Point mutants of a minibinder against an HD domain-containing protein

The target is an HD domain-containing protein from the Terrabacteria group, possibly a single domain of a longer chain. Its binding site combines a largely nonpolar helical surface, edged by charged residues, with a neighbouring loop of aromatic and polar side chains. An 88-residue minibinder meets this site through its strands and loops. All structures and binding effects described here, however plausible, are computed rather than measured.

Target sequence: MQSRSDTLTGMSAHETHPPLHLDSFEAPRTPAAVAALSLATQYHSPAILNHVVRSWLWAEAFAVIEGRQDIDHELLYVSAVLHDIGLAPEFDNVFRSYEEAGGHVAVALTRGAGWDERRGTRALEVIVRHNWPSVDPAVDVEGYLLEIATGLDISGARSDALPEPFLREVLEAHPRLDLATEFGSGVVDQAARKPHTAAHRLVEGGVVRKLEQNPLG

Starting binder, the initial running best: SEFEKIMEEEKKKVKKYIEKNKDKIEDVSIEEKGDKFSAAIIYKEKAGNDKNVVYIFLDKDTESLNIIVYYGGKLKFKFLTKEELKKR

The predicted pose of the binder on its target:
């Protein structure tokens, strides 16, 4: 019986980045970052809160894997943490796409925390673009990272691009809980009320099925 | 259209409010692009280390006015429909 499971030598030959560990990533402690996490904590269930925190971790991990050097990490954190705030009933807009509603919340929060107009607009752009079919990293690297990170967390896309021990470590620290039911119900509600929005496209494209079949759980 | 007229009146109210209250305002950002209008009003009065902000956005496509208030580290959201705007 011949096994090809030689794990002692194959891993180190393929990697050009440091090993990924959860404690390699530290959340910013700036006023905007603290306010963003406080708002997300206040208005999200534990499942959705864990989802937005994992989305940040996935985005940072993808930046490391892809060797990206010019990331505004505070912008990425704030945008990741707030990216679903438009799903909260308190911030729901009956006409506007939920990511657009959430993006405008981020503008108000970041301006209140001392960001200038341009940086607040960047948060809006990153949050809105996470629901685009794709984002060009040459144009918007933070938007690209958040789009692929949320794609991983929601549908399992690109899960084989991150080391399995890292995936496990993050999921143990920030468990999925009832995410498939809670996020699935929220996006279906958005799609039904606002068929012109990204939520409708996501539902028509099978996001509920992808949530249920996600290898991350 | 009827909402375009309402929208122009609401823009005027926002700009008039800003002018009337400029002694209380630290900074203003206004964007007018196509069918969208937004204004971020930052007040001189602060809540600890946080700035107080009123963020207004008005959108022809949704026929609505949205107001987000960041005050004392807390956010409040108000949504006004076309019908509610007509009554103001």
């Amino acid at each position: 019986m011949q096994s090809r499971s030689d794990t002692l030598t194959g891993m180190s030959a393929h990697e050009t980045h440091p090993p990924l560990h959860l404690d390699s990533f530290e959340a910013p402690r700036t006023p905007a970052a603290v306010a963003a996490l406080s708002l997300a904590t206040q208005y999200h269930s534990p499942a959705i809160l864990n989802h937005v925190v994992r989305s940040w971790l996935w985005a940072e991990a993808f930046a490391v894997i892809e060797g990206r050097q010019d990331i505004d990490h505070e912008l990425l954190y704030v945008s990741a943490v707030l990216h679903d705030i438009g799903l909260a009933p308190e911030f729901d807009n009956v006409f506007r796409s939920y990511e657009e509603a959430g993006g405008h919340v981020a503008v108000a929060l970041t301006r209140g925390a001392g960001w200038d107009e341009r940086r607040g607009t960047r948060a809006l752009e990153v949050i809105v673009r996470h629901n685009w079919p794709s984002v060009d990293p040459a144009v918007d690297v933070e938007g690209y990272l958040l789009e692929i990170a949320t794609g991983l967390d929601i549908s399992g896309a690109r899960s084989d691009a991150l080391p399995e021990p890292f995936l496990r470590e993050v999921l143990e620290a920030h468990p999925r809980l009832d995410l498939a039911t809670e996020f699935g119900s929220g996006v279906v509600d958005q799609a039904a009320r606002k068929p012109h929005t990204a939520a409708h496209r996501l539902v028509e494209g099978g996001v509920v099925r992808k949530l249920e079949q996600n290898p991350l759980g | 259209s009827e909402f375009e007229k309402i929208m122009e009146e609401e823009k005027k109210k926002v700009k008039k409010y800003i002018e009337k209250n400029k002694d209380k305002i630290e900074d203003v950002s206004i964007e007018e692009k196509g069918d969208k209008f937004s204004a971020a009003i930052i007040y001189k009065e602060k809540a600890g280390n946080d700035k107080n902000v009123v963020y207004i956005f008005l959108d022809k496509d949704t026929e609505s006015l949205n107001i987000i208030v960041y005050y004392g580290g807390k956010l409040k959201f108000k949504f006004l429909t076309k019908e509610e705007l007509k009554k103001r």

The first mutant is Y55->M. Binder Y55, on strand 3, hydrogen-bonds to target H104 and lies against H104 and V107. If the binder is edited in this way, it is predicted to bind less strongly, so Y55 stays. The mutant cannot be placed reliably on the target, but methionine lacks both the ring and the hydroxyl, either of which may matter.

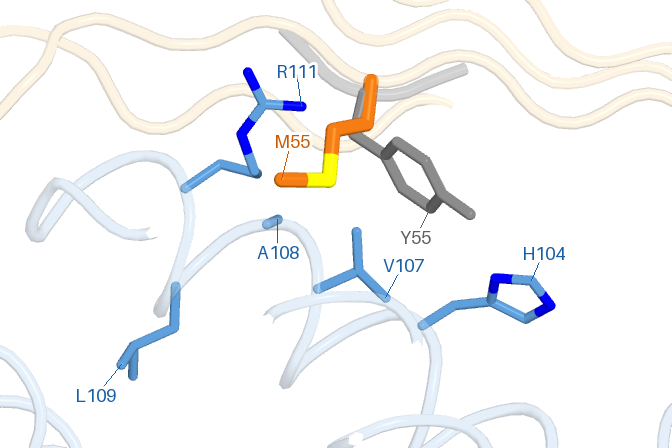
Y55->M overlaid on the earlier design's pose, with the old side chain in gray, the new one in orange and target H104, V107, A108, L109 and R111 in blue. These views use one predicted model apiece and draw its polar contacts as dashes; the discussion ignores those that don't recur across predictions.

On strand 1, D27->F replaces a binder aspartate that forms a salt bridge with target R111. This mutant's computed binding is weaker than that of the running best, and it is dropped. Its binding geometry is uncertain, though loss of the charge pair is a likely cause.

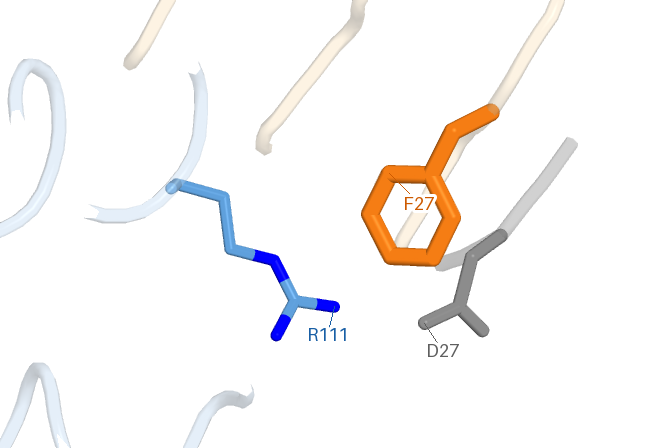
D27->F with target R111.

The mutation D50->M alters a binder loop residue that only grazes target G112. In this mutant, the binder's modelled hold on the target is far stronger, and it becomes the running best. M50 nestles against target P31, A35, L109, G112 and A113, and binder N49 now touches P31, while binder V53 and Y70 lose their contacts with target R111 and G112, respectively. A flexible hydrophobic side chain probably suits this nonpolar patch much better than a short carboxylate, which is costly to remove from water.

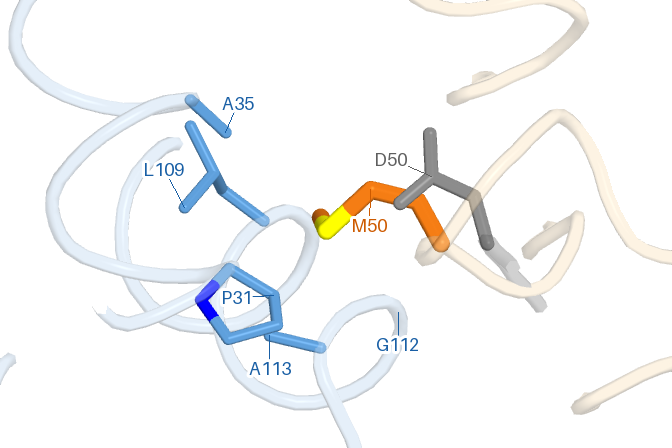
D50->M with target P31, A35, L109, G112 and A113.

Y55->I replaces the binder tyrosine that now rests on target H104, V107 and A108 and still hydrogen-bonds to H104. Should the binder carry this mutation, its predicted affinity falls sharply, and Y55 is retained. No dependable bound arrangement emerges. Taken with the methionine result, this suggests that hydrophobicity alone is not enough here.

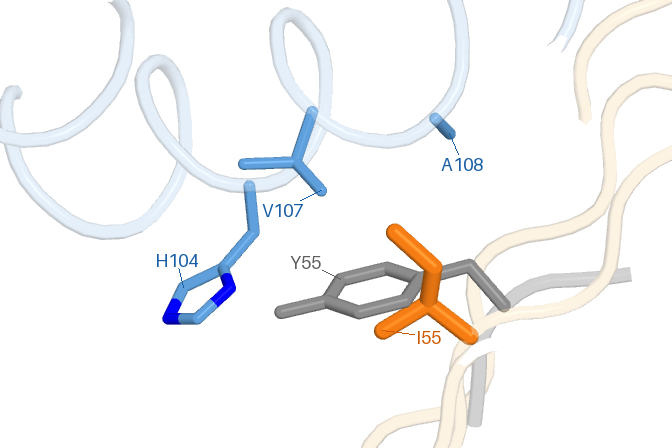
Y55->I with target H104, V107 and A108.

K51->H changes a binder loop residue that sits against target G112 and shares a backbone-to-backbone hydrogen bond with it. What this mutation produces is tighter predicted binding, and it is carried forward with M50. H51 makes the same contacts as the lysine, so they do not explain the gain.

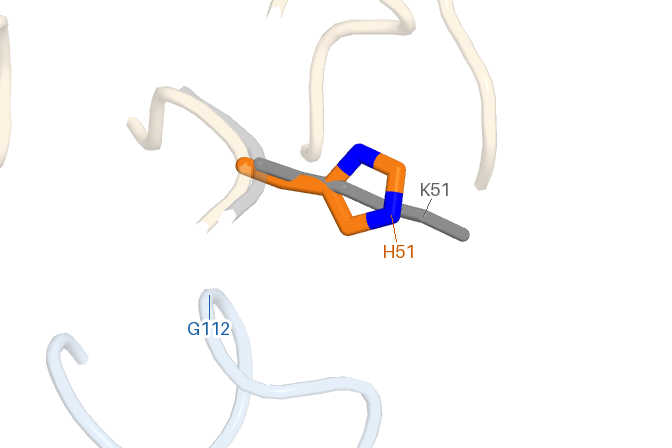
K51->H with target G112.

On strand 5, F79->E replaces a binder ring that leans on V94 and F95 in the target loop. With this edit, the binder is expected to bind more strongly, and E79 joins the running best. It contacts target N93 and V94 and hydrogen-bonds to the V94 backbone. Nearby, binder T62 and N66 gain hydrogen bonds to target R96, against which T62 also settles. The benefit could come from these polar contacts or simply from removing a bulky ring beside the loop.

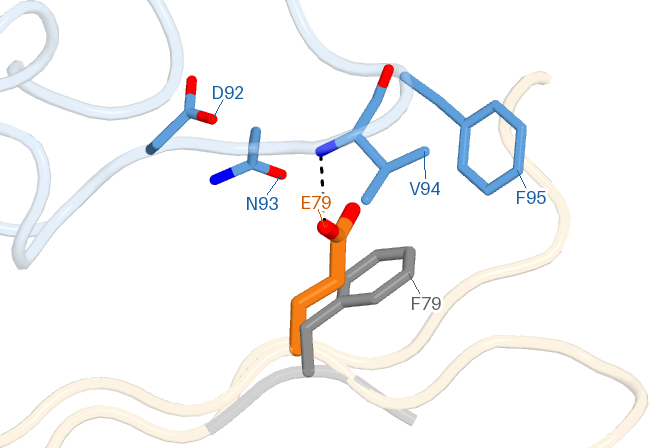
F79->E with target D92, N93, V94 and F95.

I30->R introduces a positive charge on strand 1, where binder I30 only brushes target E117. The mutant's computed binding is on par with that of the running best, and it is not adopted. R30 remains marginal to E117, apparently forming no useful salt bridge.

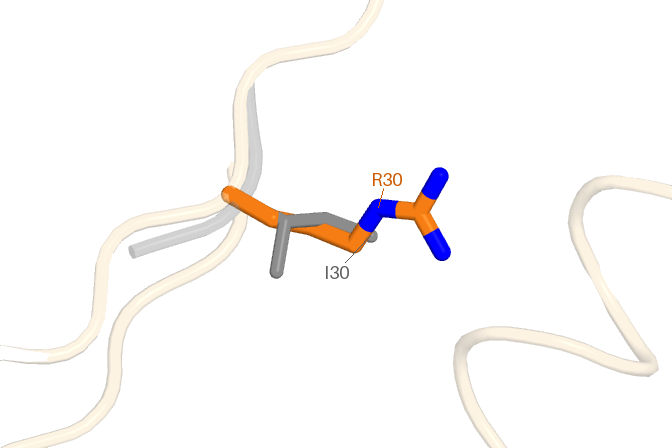
I30->R, with no target residue close enough to draw.

I30->M exchanges the same isoleucine, at the fringe of target E117, for an unbranched nonpolar residue. In this mutant, the binder's predicted hold is essentially unchanged, and I30 stays. Methionine also scarcely reaches E117, so it probably has little target surface to bury.

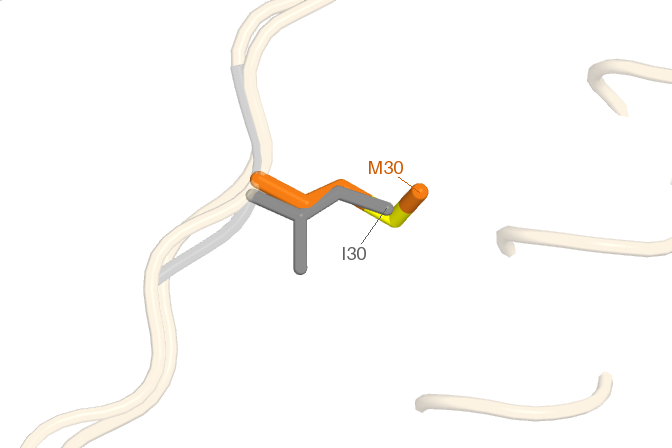
I30->M, with no target residue near enough to show.

E84->D shortens a side chain on binder helix 2 that has no lasting contact with the target. Should the binder carry it, its affinity is expected to hold about steady, and the running best stands. D84 likewise stays clear of the interface, which probably accounts for the result. A new contact between binder V53 and target A108 brings no evident benefit.

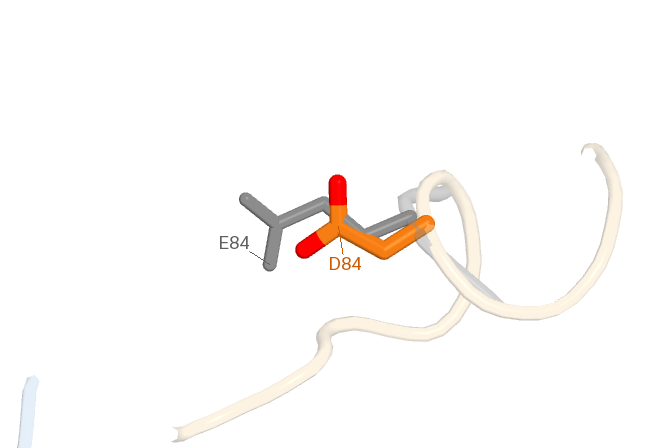
E84->D, with no target residue close enough to draw.

F77->T removes a ring on binder strand 5 that rests against target F91. What it produces is largely unaltered binding in the prediction, so F77 is kept. T77 still touches F91 and adds a hydrogen bond to the backbone of target E90. A smaller side chain appears sufficient here.

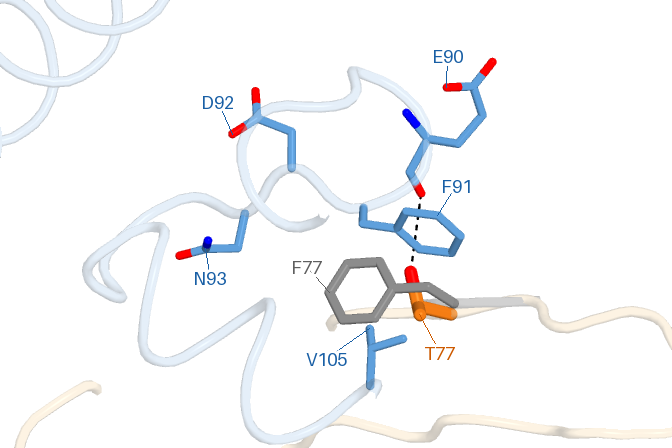
F77->T with target E90, F91, D92, N93 and V105.

M50->G strips away the binder side chain covering target P31, A35, L109, G112 and A113. If so edited, the binder is predicted to bind less strongly, and M50 remains. G50 only skims G112. Binder N49 shifts from target P31 to A35, and binder F77 reaches target N93, but neither makes up the loss. Glycine, like aspartate, leaves the patch largely uncovered, supporting hydrophobic packing as the source of methionine's advantage.

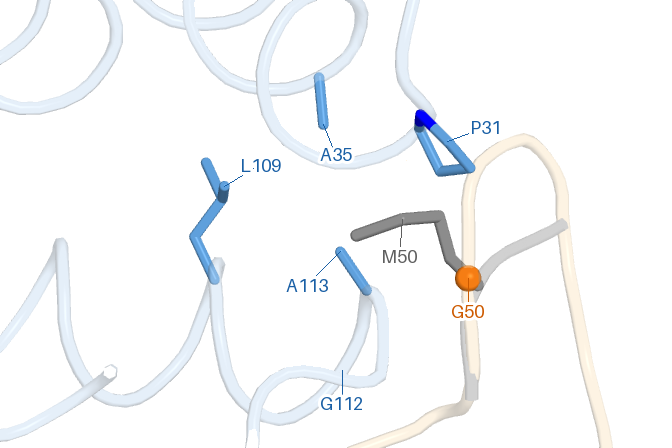
M50->G with target P31, A35, L109, G112 and A113.

E79->V replaces the binder glutamate that touches target N93 and V94 and hydrogen-bonds to the V94 backbone. The modelled binding of this mutant is comparable to that of the running best, which keeps E79. V79 lies against target F95 instead, binder F77 gains contact with target N93, and the hydrogen bonds from binder T62 and N66 to target R96 disappear. Neither the charge nor these hydrogen bonds seem essential, so the earlier gain may owe more to removing phenylalanine.

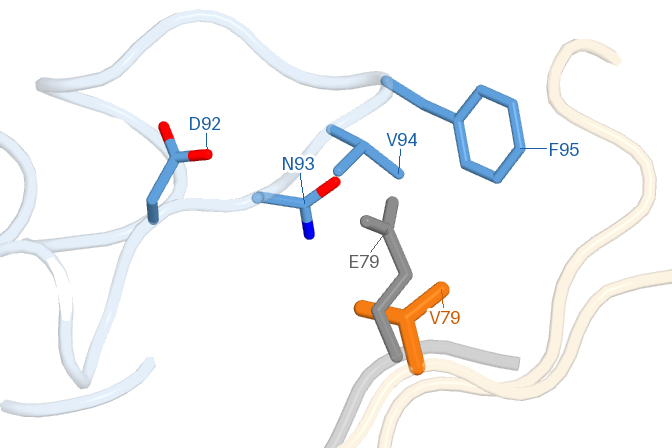
E79->V with target D92, N93, V94 and F95.

F77->L puts an aliphatic side chain in place of the binder ring next to target F91. In this mutant, the computed hold on the target is about the same, and the mutation is not carried forward. L77 preserves the F91 contact, as threonine does, suggesting that aromaticity is unnecessary.

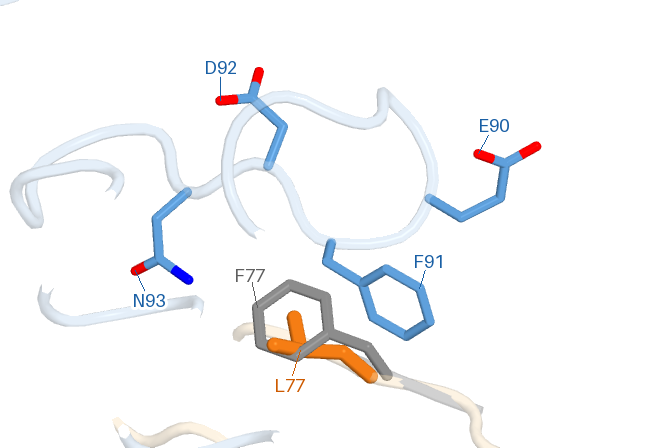
F77->L with target E90, F91, D92 and N93.

E79->T places a short polar residue where the binder glutamate meets target N93 and V94. With this mutation, predicted affinity holds roughly steady, and E79 stays. T79 hydrogen-bonds to N93 and touches target F95. Binder F77 gains contacts with target A101 and V105, while binder T62 and N66 again lose their hydrogen bonds to target R96. Glutamate, valine and threonine thus fare alike through different contacts, consistent with a preference for less bulk than phenylalanine.

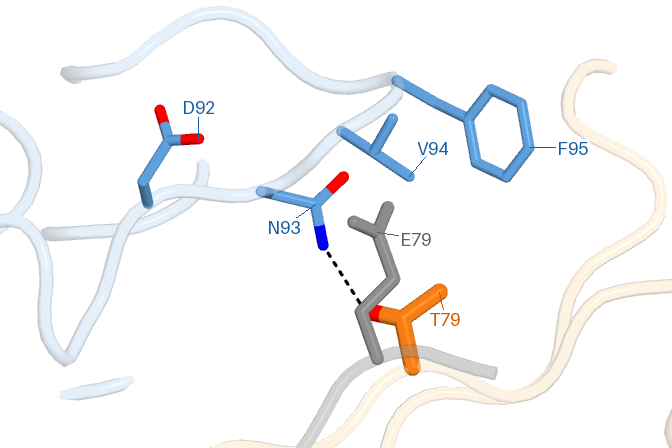
E79->T with target D92, N93, V94 and F95.

I30->V trims the binder isoleucine that lies just within reach of target E117. The mutation produces practically unaltered computed binding and is not retained. V30 has no persistent target contact, which fits a position that contributes little to the interface.

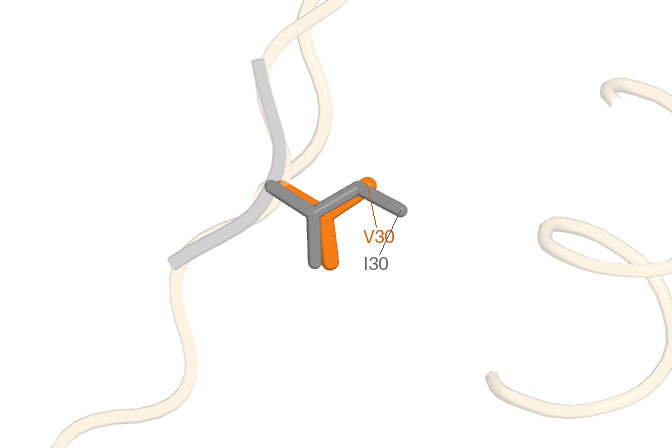
I30->V, with no target residue near enough to show.

The best design overall carries D50->M, K51->H and F79->E. It is predicted to bind far more strongly than the starting binder, and its interface is modelled with confidence.

Final binder sequence: SEFEKIMEEEKKKVKKYIEKNKDKIEDVSIEEKGDKFSAAIIYKEKAGNMHNVVYIFLDKDTESLNIIVYYGGKLKFKELTKEELKKR

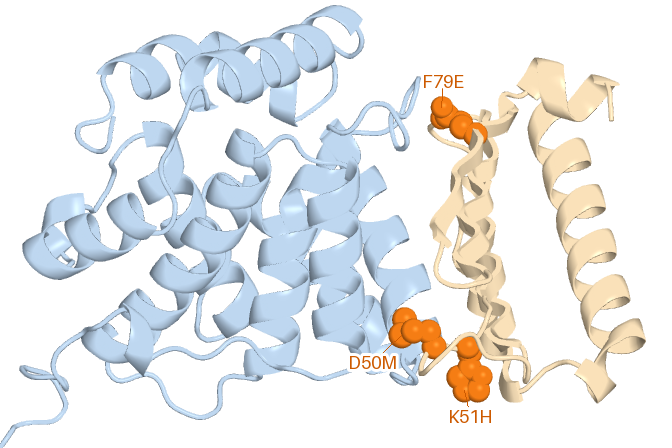
The whole final complex, with the target in pale blue, the binder in pale orange and the mutated side chains M50, H51 and E79 as orange spheres.

Against this target, the predictions favor a hydrophobic side chain such as methionine at binder position 50, covering target P31, A35, L109, G112 and A113. They also favor tyrosine at 55 against target H104, aspartate at 27 opposite target R111, and histidine over lysine at 51, whose backbone pairs with target G112. Beside the target loop, binder position 79 accepts glutamate, valine or threonine, and position 77 accepts phenylalanine, leucine or threonine. Binder F57, D59 and T62 around target R96, and binder I68 and L75 on the helical surface, also form part of the modelled interface but are untested.

The choices to avoid, by these predictions, are aspartate or glycine at binder position 50, methionine or isoleucine at 55, and phenylalanine at 27 or 79. The substitutions tried at the peripheral positions 30 and 84 make little predicted difference.